Scientist: The target is a bacterial ferredoxin: MQEQLVKISEKMFECQRVCNECFDACLKEDNVQMMAECIRLDRECADICAFASTAITRESALSTDLISLCATICQACGKECEKHEHDHCQRCAKVCLECAELCRNYA

The starting antibody Fv, numbered sequentially along each chain, is: VH: QVQLVQSGAEVKKPGASVKVSCKAFGYTFEKHNIHWVRQAPGQGLEWVGWISGIRGGANYAQKFQGRVTMTRDTSISTAYMELSRLRSDDTAVYYCARVYITSSLKRFLDYWGQGTMVTVSS VL: DIQMTQSPSSVSASVGDRVTIACRASQSISSHLNWYQQRPGKAPQLLIYAASKLQSGVPSRFSGSGSGTDFTLTINSLQPEDFATYYCQQSYDPALTFGGGTKLEIK

Structure prediction before any mutation:
């Protein structure tokens, strides 16, 4: 598997982990109403990144489309989580925005 | 002792830019984010935005989006706020403040700089 | 954004008096409310965080109460150094907002 695709797949796996961690942590906050969009995007980003990571590893014919989709959802999730000062949000935002950048640079 | 020391007063013309510095002492700079709050003469406090100490990402109040840039230099424990395309209603004292976040995720501005007066006049 | 409404806008009182300042949020903010004191020509200083917790070094004559939308700062037995402007501030929303302030003047 191409080295660039290996790096993308590994970043996607990291992204699904931090998005799931952020999802769970946000649900435990006493300001959960303010976290609602972060929670929604974390769920969606985690699911898409998990699927894309394994599909790319199998050299799926859908790999280019999945990378493009991950760029979009990781950007949206990262921008939303970036708004929140809490450590779990900032950690998630960093990884998602890095993933979005790697995906965008894939050509 | 925690201390935030800001750069001196500035007088600017409309359309110019200003960059205010905030140097931190007495704590590990990266471990706390820096918020910026302004106060027009005789008026209340208005939040401008914040910058991450460790990551360097910034978040701005919507009113300032597109005109404000916040940066920091961890090697000299200093945060910066730059405001561009200045208008007369940007005349204010600009404060930097450190945020503390408790284990229960309560946030508050526990130490403030002395303030920097920025005057915008034609 | 969450609006914070303080009342009264000013109050005259004598040394030794008890003063109560009210702060109302436009929506529930749980206990994510802070109080600051600003003496003339000085930067604000934190008094109370999390609605009711005294910052280190703040005299016990200051107390805070409330949750949800309605909050109160109480100053027992006013001292000369307490004549200042007081601000409430919510930290429930990533975008911080302050009340309009309450100026406490000597009668």
């Amino acid at each position: 598997m191409q080295e660039q695709l290996v790096k993308i797949s590994e970043k996607m796996f990291e992204c699904q982990r931090v998005c799931n961690e952020c999802f769970d942590a946000c649900l435990k906050e006493d300001n959960v109403q303010m976290m609602a969009e972060c929670i929604r995007l974390d769920r969606e980003c985690a699911d898409i990144c998990a699927f894309a990571s394994t599909a790319i590893t199998r050299e799926s014919a859908l790999s280019t489309d999945l990378i493009s989709l991950c760029a979009t959802i990781c950007q949206a999730c990262g921008k939303e989580c970036e708004k929140h000062e809490h450590d779990h949000c900032q950690r998630c935002a960093k990884v998602c925005l890095e993933c979005a950048e790697l995906c965008r640079n894939y050509a | 002792q925690v201390q935030l020391v800001q750069s001196g007063a500035e007088v600017k013309k409309p359309g110019a830019s200003v960059k205010v510095s905030c140097k931190a002492f007495g704590y590990t700079f990266e471990k706390h984010n820096i918020h910026w709050v302004r106060q027009a003469p005789g008026q209340g406090l208005e939040w401008v935005g914040w910058i991450s100490g460790i990551r360097g990402g910034a978040n701005y109040a919507q009113k300032f989006q597109g005109r404000v840039t916040m940066t920091r230099d961890t090697s000299i424990s200093t945060a910066y706020m730059e405001l561009s395309r200045l208008r007369s209603d940007d005349t204010a004292v600009y404060y930097c403040a450190r945020v503390y976040i408790t284990s229960s995720l309560k946030r508050f501005l526990d130490y403030w700089g002395q303030g920097t007066m920025v005057t915008v006049s034609s | 954004d969450i609006q914070m409404t303080q009342s009264p806008s000013s109050v005259s009182a004598s040394v030794g008096d008890r003063v109560t300042i009210a702060c109302r949020a436009s929506q529930s903010i749980s206990s994510h409310l802070n109080w600051y004191q600003q003496r003339p020509g000085k930067a604000p200083q934190l008094l109370i965080y999390a609605a009711s917790k005294l910052q280190s070094g703040v005299p016990s004559r200051f107390s805070g109460s409330g949750s949800g939308t309605d909050f109160t700062l109480t100053i027992n037995s006013l001292q000369p150094e307490d004549f200042a402007t007081y601000y409430c501030q919510q930290s429930y929303d990533p975008a911080l907002t302050f009340g309009g302030g309450t100026k406490l003047e000597i009668k």

Colleague: Every structure and binding effect we discuss is a computational prediction, not a measurement.

Scientist: What does heavy W50L + light Y92Q do?

Colleague: Computed binding goes down sharply. Originally, heavy Trp50 rests against target Glu85 and Gln90, and light Tyr92 against target Asn31 and Met34. The variant cannot be placed reliably, so blaming the loss of broad aromatic surfaces is only an inference. The starting design remains the current lead.

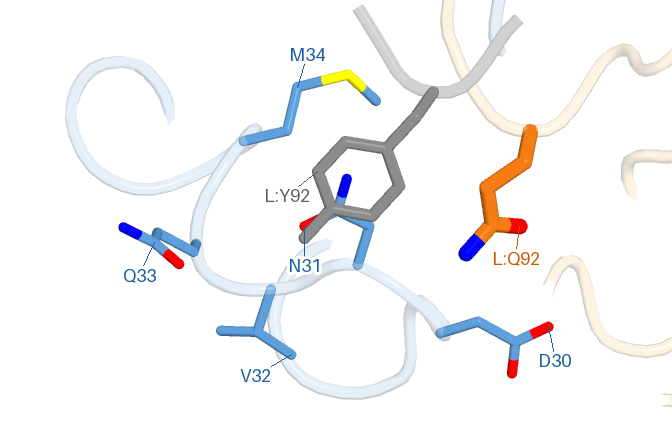
Light Y92Q near target Asp30, Asn31 and Met34, with the old side chain gray, the new one orange and target residues blue. Here and below, any dashes link polar atoms that lie close in one sampled model; the text follows the consensus of the predictions, so the two can differ.

Scientist: What about heavy W50F + heavy I101V?

Colleague: Predicted binding is far weaker. Both original residues touch target Glu85, and both replacements are smaller, which may loosen the fit around it. Again, no trustworthy structure shows the new contacts.

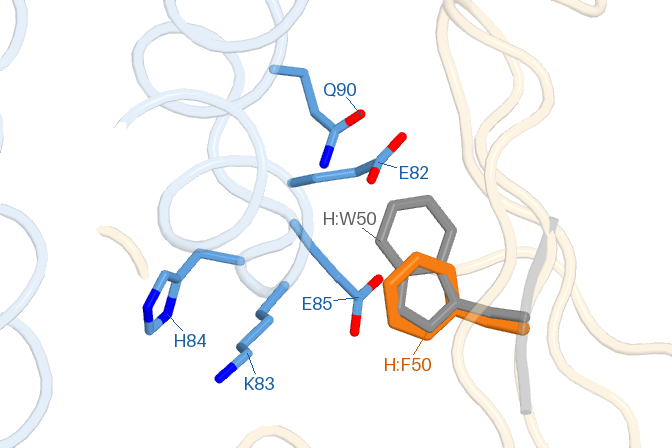
Heavy W50F beside target Lys83, His84, Glu85 and Gln90.

Scientist: And heavy I54L + heavy R55T?

Colleague: That pair is predicted to strengthen binding and becomes the current lead. Heavy Ile54 has no stable contact, whereas Leu54 reaches target Gln90 and Lys94, previously covered by heavy Arg55. Heavy Thr55 still touches that lysine and hydrogen-bonds to target Glu82, as does the backbone of heavy Gly57. Removing a positive charge beside a lysine may also help.

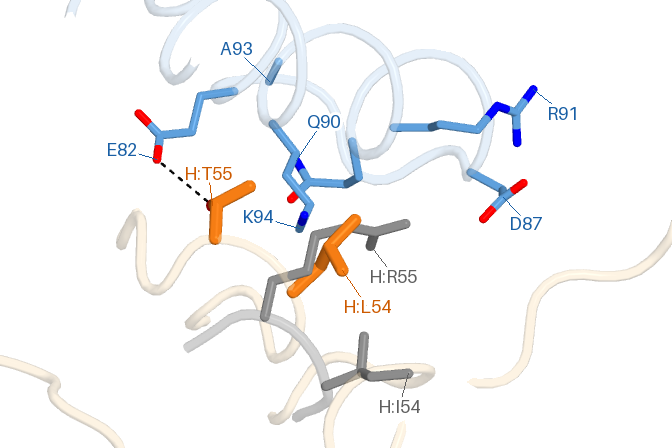
Heavy I54L + heavy R55T near target Glu82, Gln90 and Lys94.

Scientist: From there, how does heavy N59L + light Y92S fare?

Colleague: It is predicted to bind worse. Heavy position 59 only grazes the target either way. Light Ser92 hydrogen-bonds to target Asn31 but lacks the tyrosine's packing against that residue and target Asp30, suggesting that a hydrogen bond cannot replace the ring. Heavy Trp50 also loses contact with target Gln90.

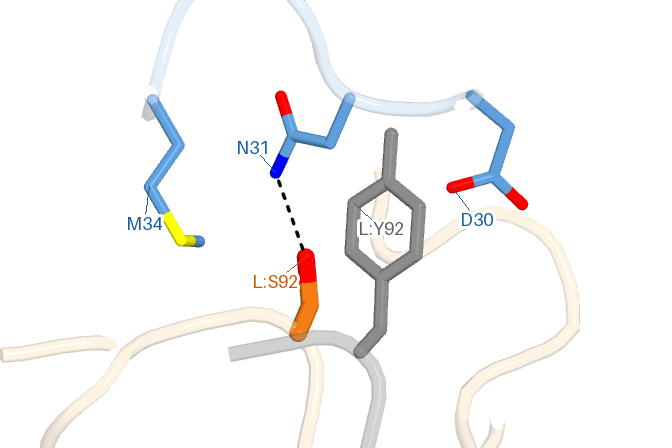
Light Y92S with target Asp30, Asn31 and Met34.

Scientist: What happens with heavy L54V + heavy T55N + heavy N59Y?

Colleague: Computed binding goes down. The shorter heavy Val54 no longer holds target Gln90 and Lys94. Heavy Asn55 hydrogen-bonds to that glutamine, but target Glu82 loses its bonds to heavy positions 55 and 57. Heavy Tyr59 gains packing against target Lys83, apparently too little to compensate.

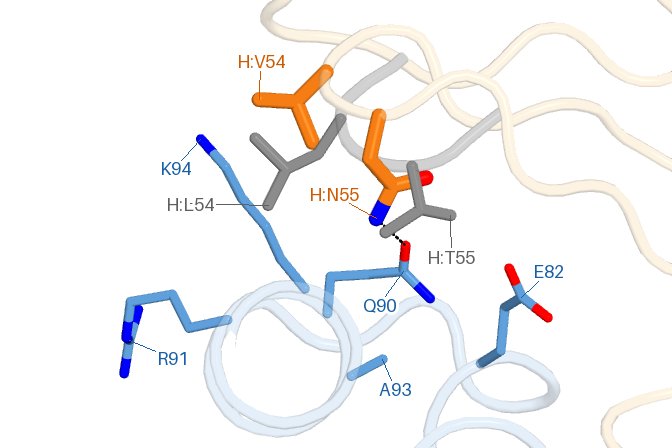
Heavy L54V + heavy T55N near target Glu82, Gln90 and Lys94.

Scientist: How about heavy K106R + heavy R107K?

Colleague: Predicted binding is essentially unchanged, so the current lead stays. Heavy position 106 keeps its salt bridge to target Asp30, and heavy position 107 its bridge to target Glu85, though the lysine packs less than the arginine. Either positive side chain seems to serve.

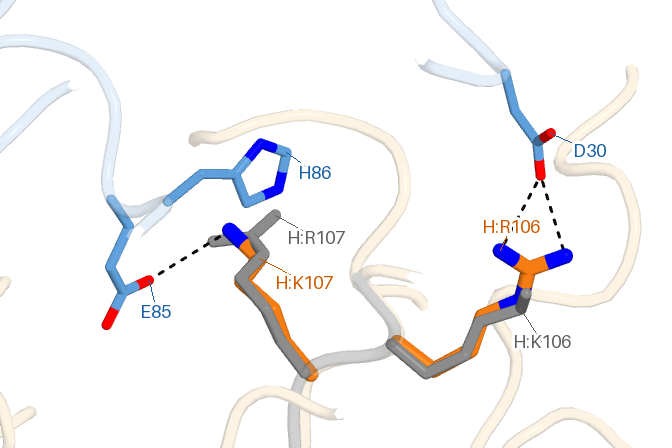
Heavy K106R + heavy R107K with target Asp30, Glu85 and His86.

Scientist: What comes of light Y92F + light P94E?

Colleague: Computed binding goes up, and both substitutions are carried forward. Light Phe92 preserves the packing against target Asp30 and Asn31 and the backbone hydrogen bond to the latter, so the hydroxyl looks dispensable. Light Glu94 keeps the proline's contact with target Met34 and extends to target His84. Hydrogen bonds also appear from heavy Asn33 to the backbone of target Glu85, and from heavy Thr55 to target Gln90.

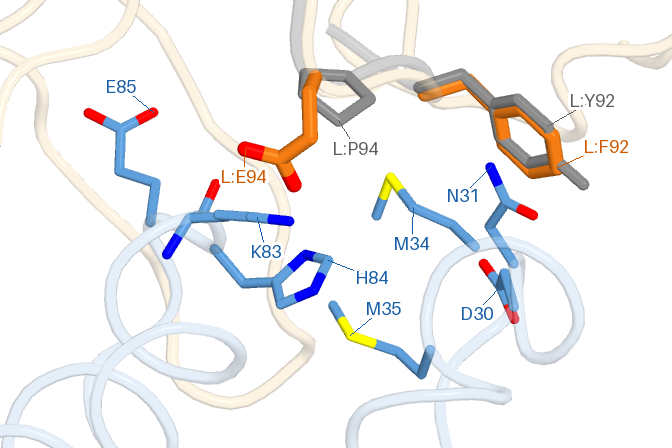
Light Y92F + light P94E near target Asp30, Asn31, Met34 and His84.

Scientist: And heavy L105G + light E94P?

Colleague: Together they are predicted to impair binding. Heavy Leu105 lies against target Glu29, His86 and His88, while glycine, lacking a side chain, only brushes His86. Restoring light Pro94 gives up target His84. Either loss could be responsible.

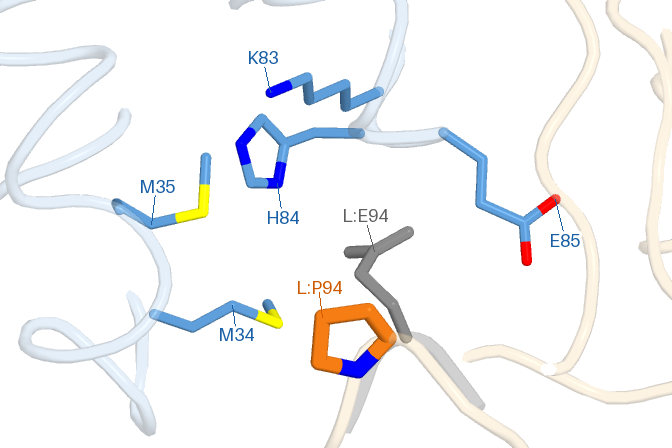
Light E94P beside target Met34, Lys83 and His84.

Scientist: What does heavy R107H + light E94N give?

Colleague: Computed binding holds about level, and neither substitution is kept. Heavy His107 loses the salt bridge to target Glu85 but hydrogen-bonds to target His86. Light Asn94 still touches target Met34 and now hydrogen-bonds to target His84. These polar contacts may offset the missing bridge.

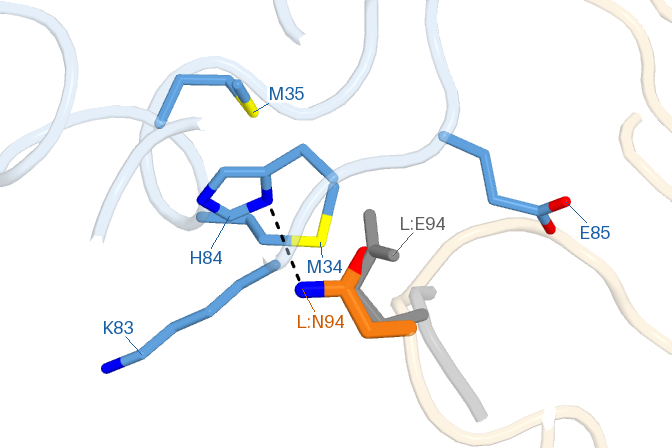
Light E94N with target Met34, His84 and Glu85.

Scientist: How does the design with heavy T55S + light F92S compare?

Colleague: It is predicted to bind much worse. The serines retain the hydrogen bonds, but packing disappears between heavy position 55 and target Lys94, and between light position 92 and target Asp30 and Asn31. That points to the missing methyl group, the missing ring or both.

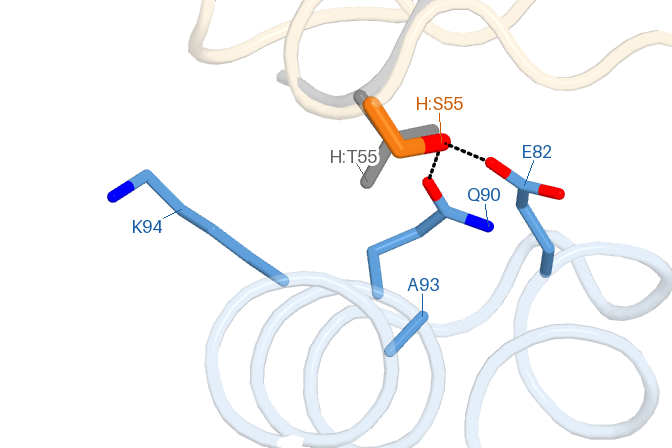
Heavy T55S near target Glu82, Gln90 and Lys94.

Scientist: What about heavy L54H + heavy R107E + light S30T?

Colleague: Predicted binding is weaker. Heavy Glu107 loses the salt bridge and puts a negative charge near target Glu85. Since the histidine design manages without that bridge, repulsion or lost packing against target His86 is a likelier cause. Heavy His54 also lets go of target Lys94, while light Thr30, like serine, only skims target Asp30.

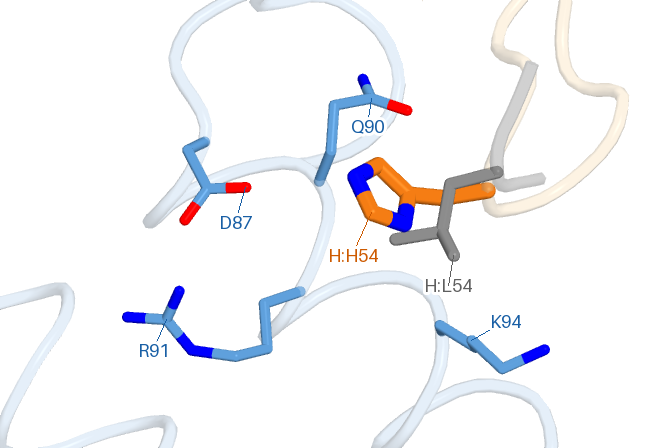
Heavy L54H beside target Asp87, Gln90, Arg91 and Lys94.

Scientist: And heavy L54D + heavy N59Y?

Colleague: Computed binding hardly moves, so the current lead stands. Heavy Asp54 gives up the leucine's packing against target Gln90 and Lys94, and heavy Tyr59 merely grazes target Lys83. Heavy Trp50 and Ser52 lose their contacts with target Gln90 too. The contacts don't explain why this costs so little.

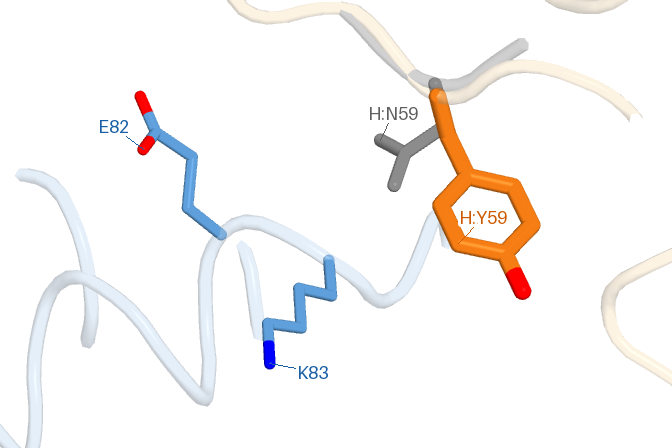
Heavy N59Y with target Glu82 and Lys83.

Scientist: What is the effect of light S30I + light D93G + light L96Y?

Colleague: This design is predicted to improve binding and becomes the current lead. Light Leu96 has no lasting contact, but the longer Tyr96 hydrogen-bonds to target Glu85, whose carboxylate suits a hydroxyl donor. Light Ile30 settles against target Asp30, which serine scarcely reaches. Light position 93 stays marginal, and light Glu94 loses target His84. The new contacts plausibly explain the gain, though no substitution is isolated.

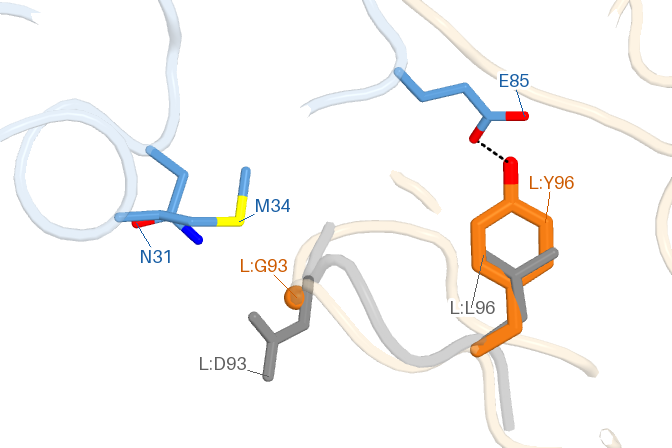
Light D93G + light L96Y near target Asn31, Met34 and Glu85.

Scientist: How does heavy G57N + light F92V + light Y96N fare?

Colleague: Computed binding goes down steeply. Light Val92 loses the ring's packing and the backbone hydrogen bond to target Asn31, and light Asn96 no longer reaches target Glu85. Heavy Asn57 adds hydrogen bonds to target Glu82 and Gln90, but these apparently cannot make up for the light-chain losses.

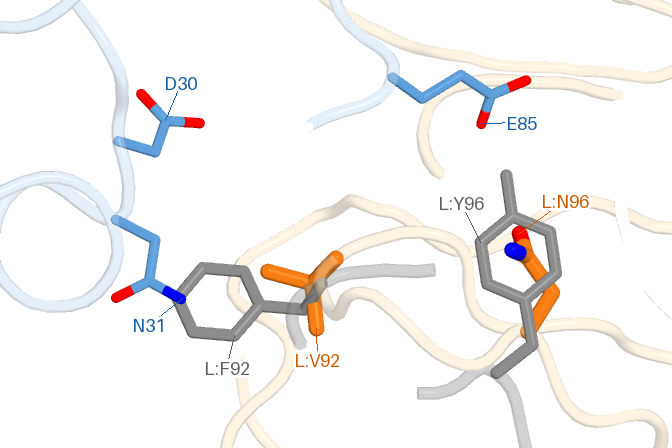
Light F92V + light Y96N with target Asp30, Asn31 and Glu85.

Scientist: What happens with heavy W50N + light E94S?

Colleague: The pair is predicted to weaken binding greatly. In the current lead, heavy Trp50 spans target Lys83, His84, Glu85 and Gln90, and light Glu94 touches target Met34. Asparagine probably cannot cover the tryptophan's patch, though the variant's placement is too uncertain to tell.

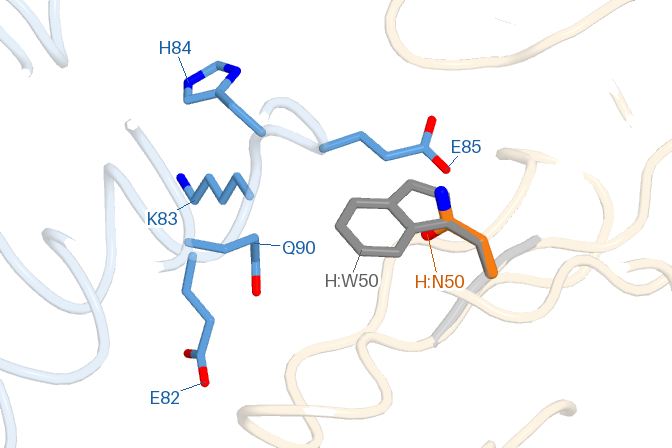
Heavy W50N laid onto the earlier design's pose, beside target Lys83, His84, Glu85 and Gln90.

Scientist: Which design is best overall?

Colleague: The one carrying heavy I54L + R55T and light S30I + Y92F + D93G + P94E + L96Y. Its predicted binding is far stronger than the starting design's, with moderate confidence in the modelled interface.

Its sequence is: VH: QVQLVQSGAEVKKPGASVKVSCKAFGYTFEKHNIHWVRQAPGQGLEWVGWISGLTGGANYAQKFQGRVTMTRDTSISTAYMELSRLRSDDTAVYYCARVYITSSLKRFLDYWGQGTMVTVSS VL: DIQMTQSPSSVSASVGDRVTIACRASQSIISHLNWYQQRPGKAPQLLIYAASKLQSGVPSRFSGSGSGTDFTLTINSLQPEDFATYYCQQSFGEAYTFGGGTKLEIK

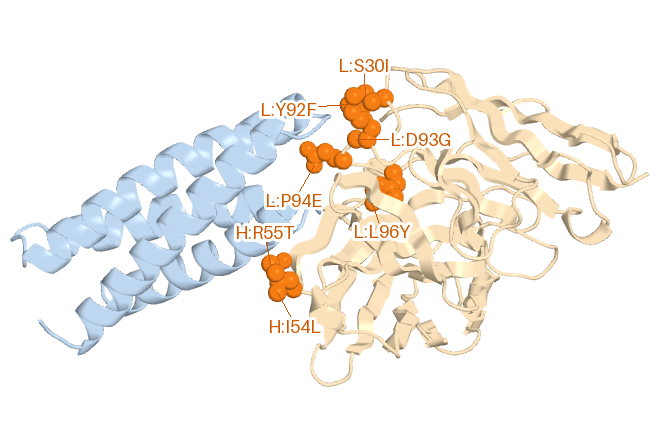
The whole final complex, with the target pale blue, the binder pale orange and side chains that differ from the start as orange spheres.

Scientist: So what does this target want from a binder?

Colleague: The predictions favor surrounding target Glu85 with hydrogen-bond donors, here heavy Asn33, heavy His35 and light Tyr96, backed by packing from heavy Trp50, Val99 and Ile101. Heavy Arg107 adds a salt bridge, although designs with lysine or histidine there do about as well.

On one flank, they favor an aromatic ring at light position 92 against target Asp30 and Asn31, with light Ile30 and His32 alongside and light Glu94 on target Met34. Heavy Leu105 supplies bulk over target His86 and His88. On the other flank, heavy Thr55 combines packing with hydrogen bonds to target Glu82 and Gln90, while the need for heavy Leu54 is less clear.

They disfavor shrinking heavy Trp50 or Leu105, removing the ring at light position 92, and placing an acid at heavy position 107. Those substitutions all come with others, so each warning is an inference. Overall, computed binding tends to be strongest where hydrogen bonds come with close packing.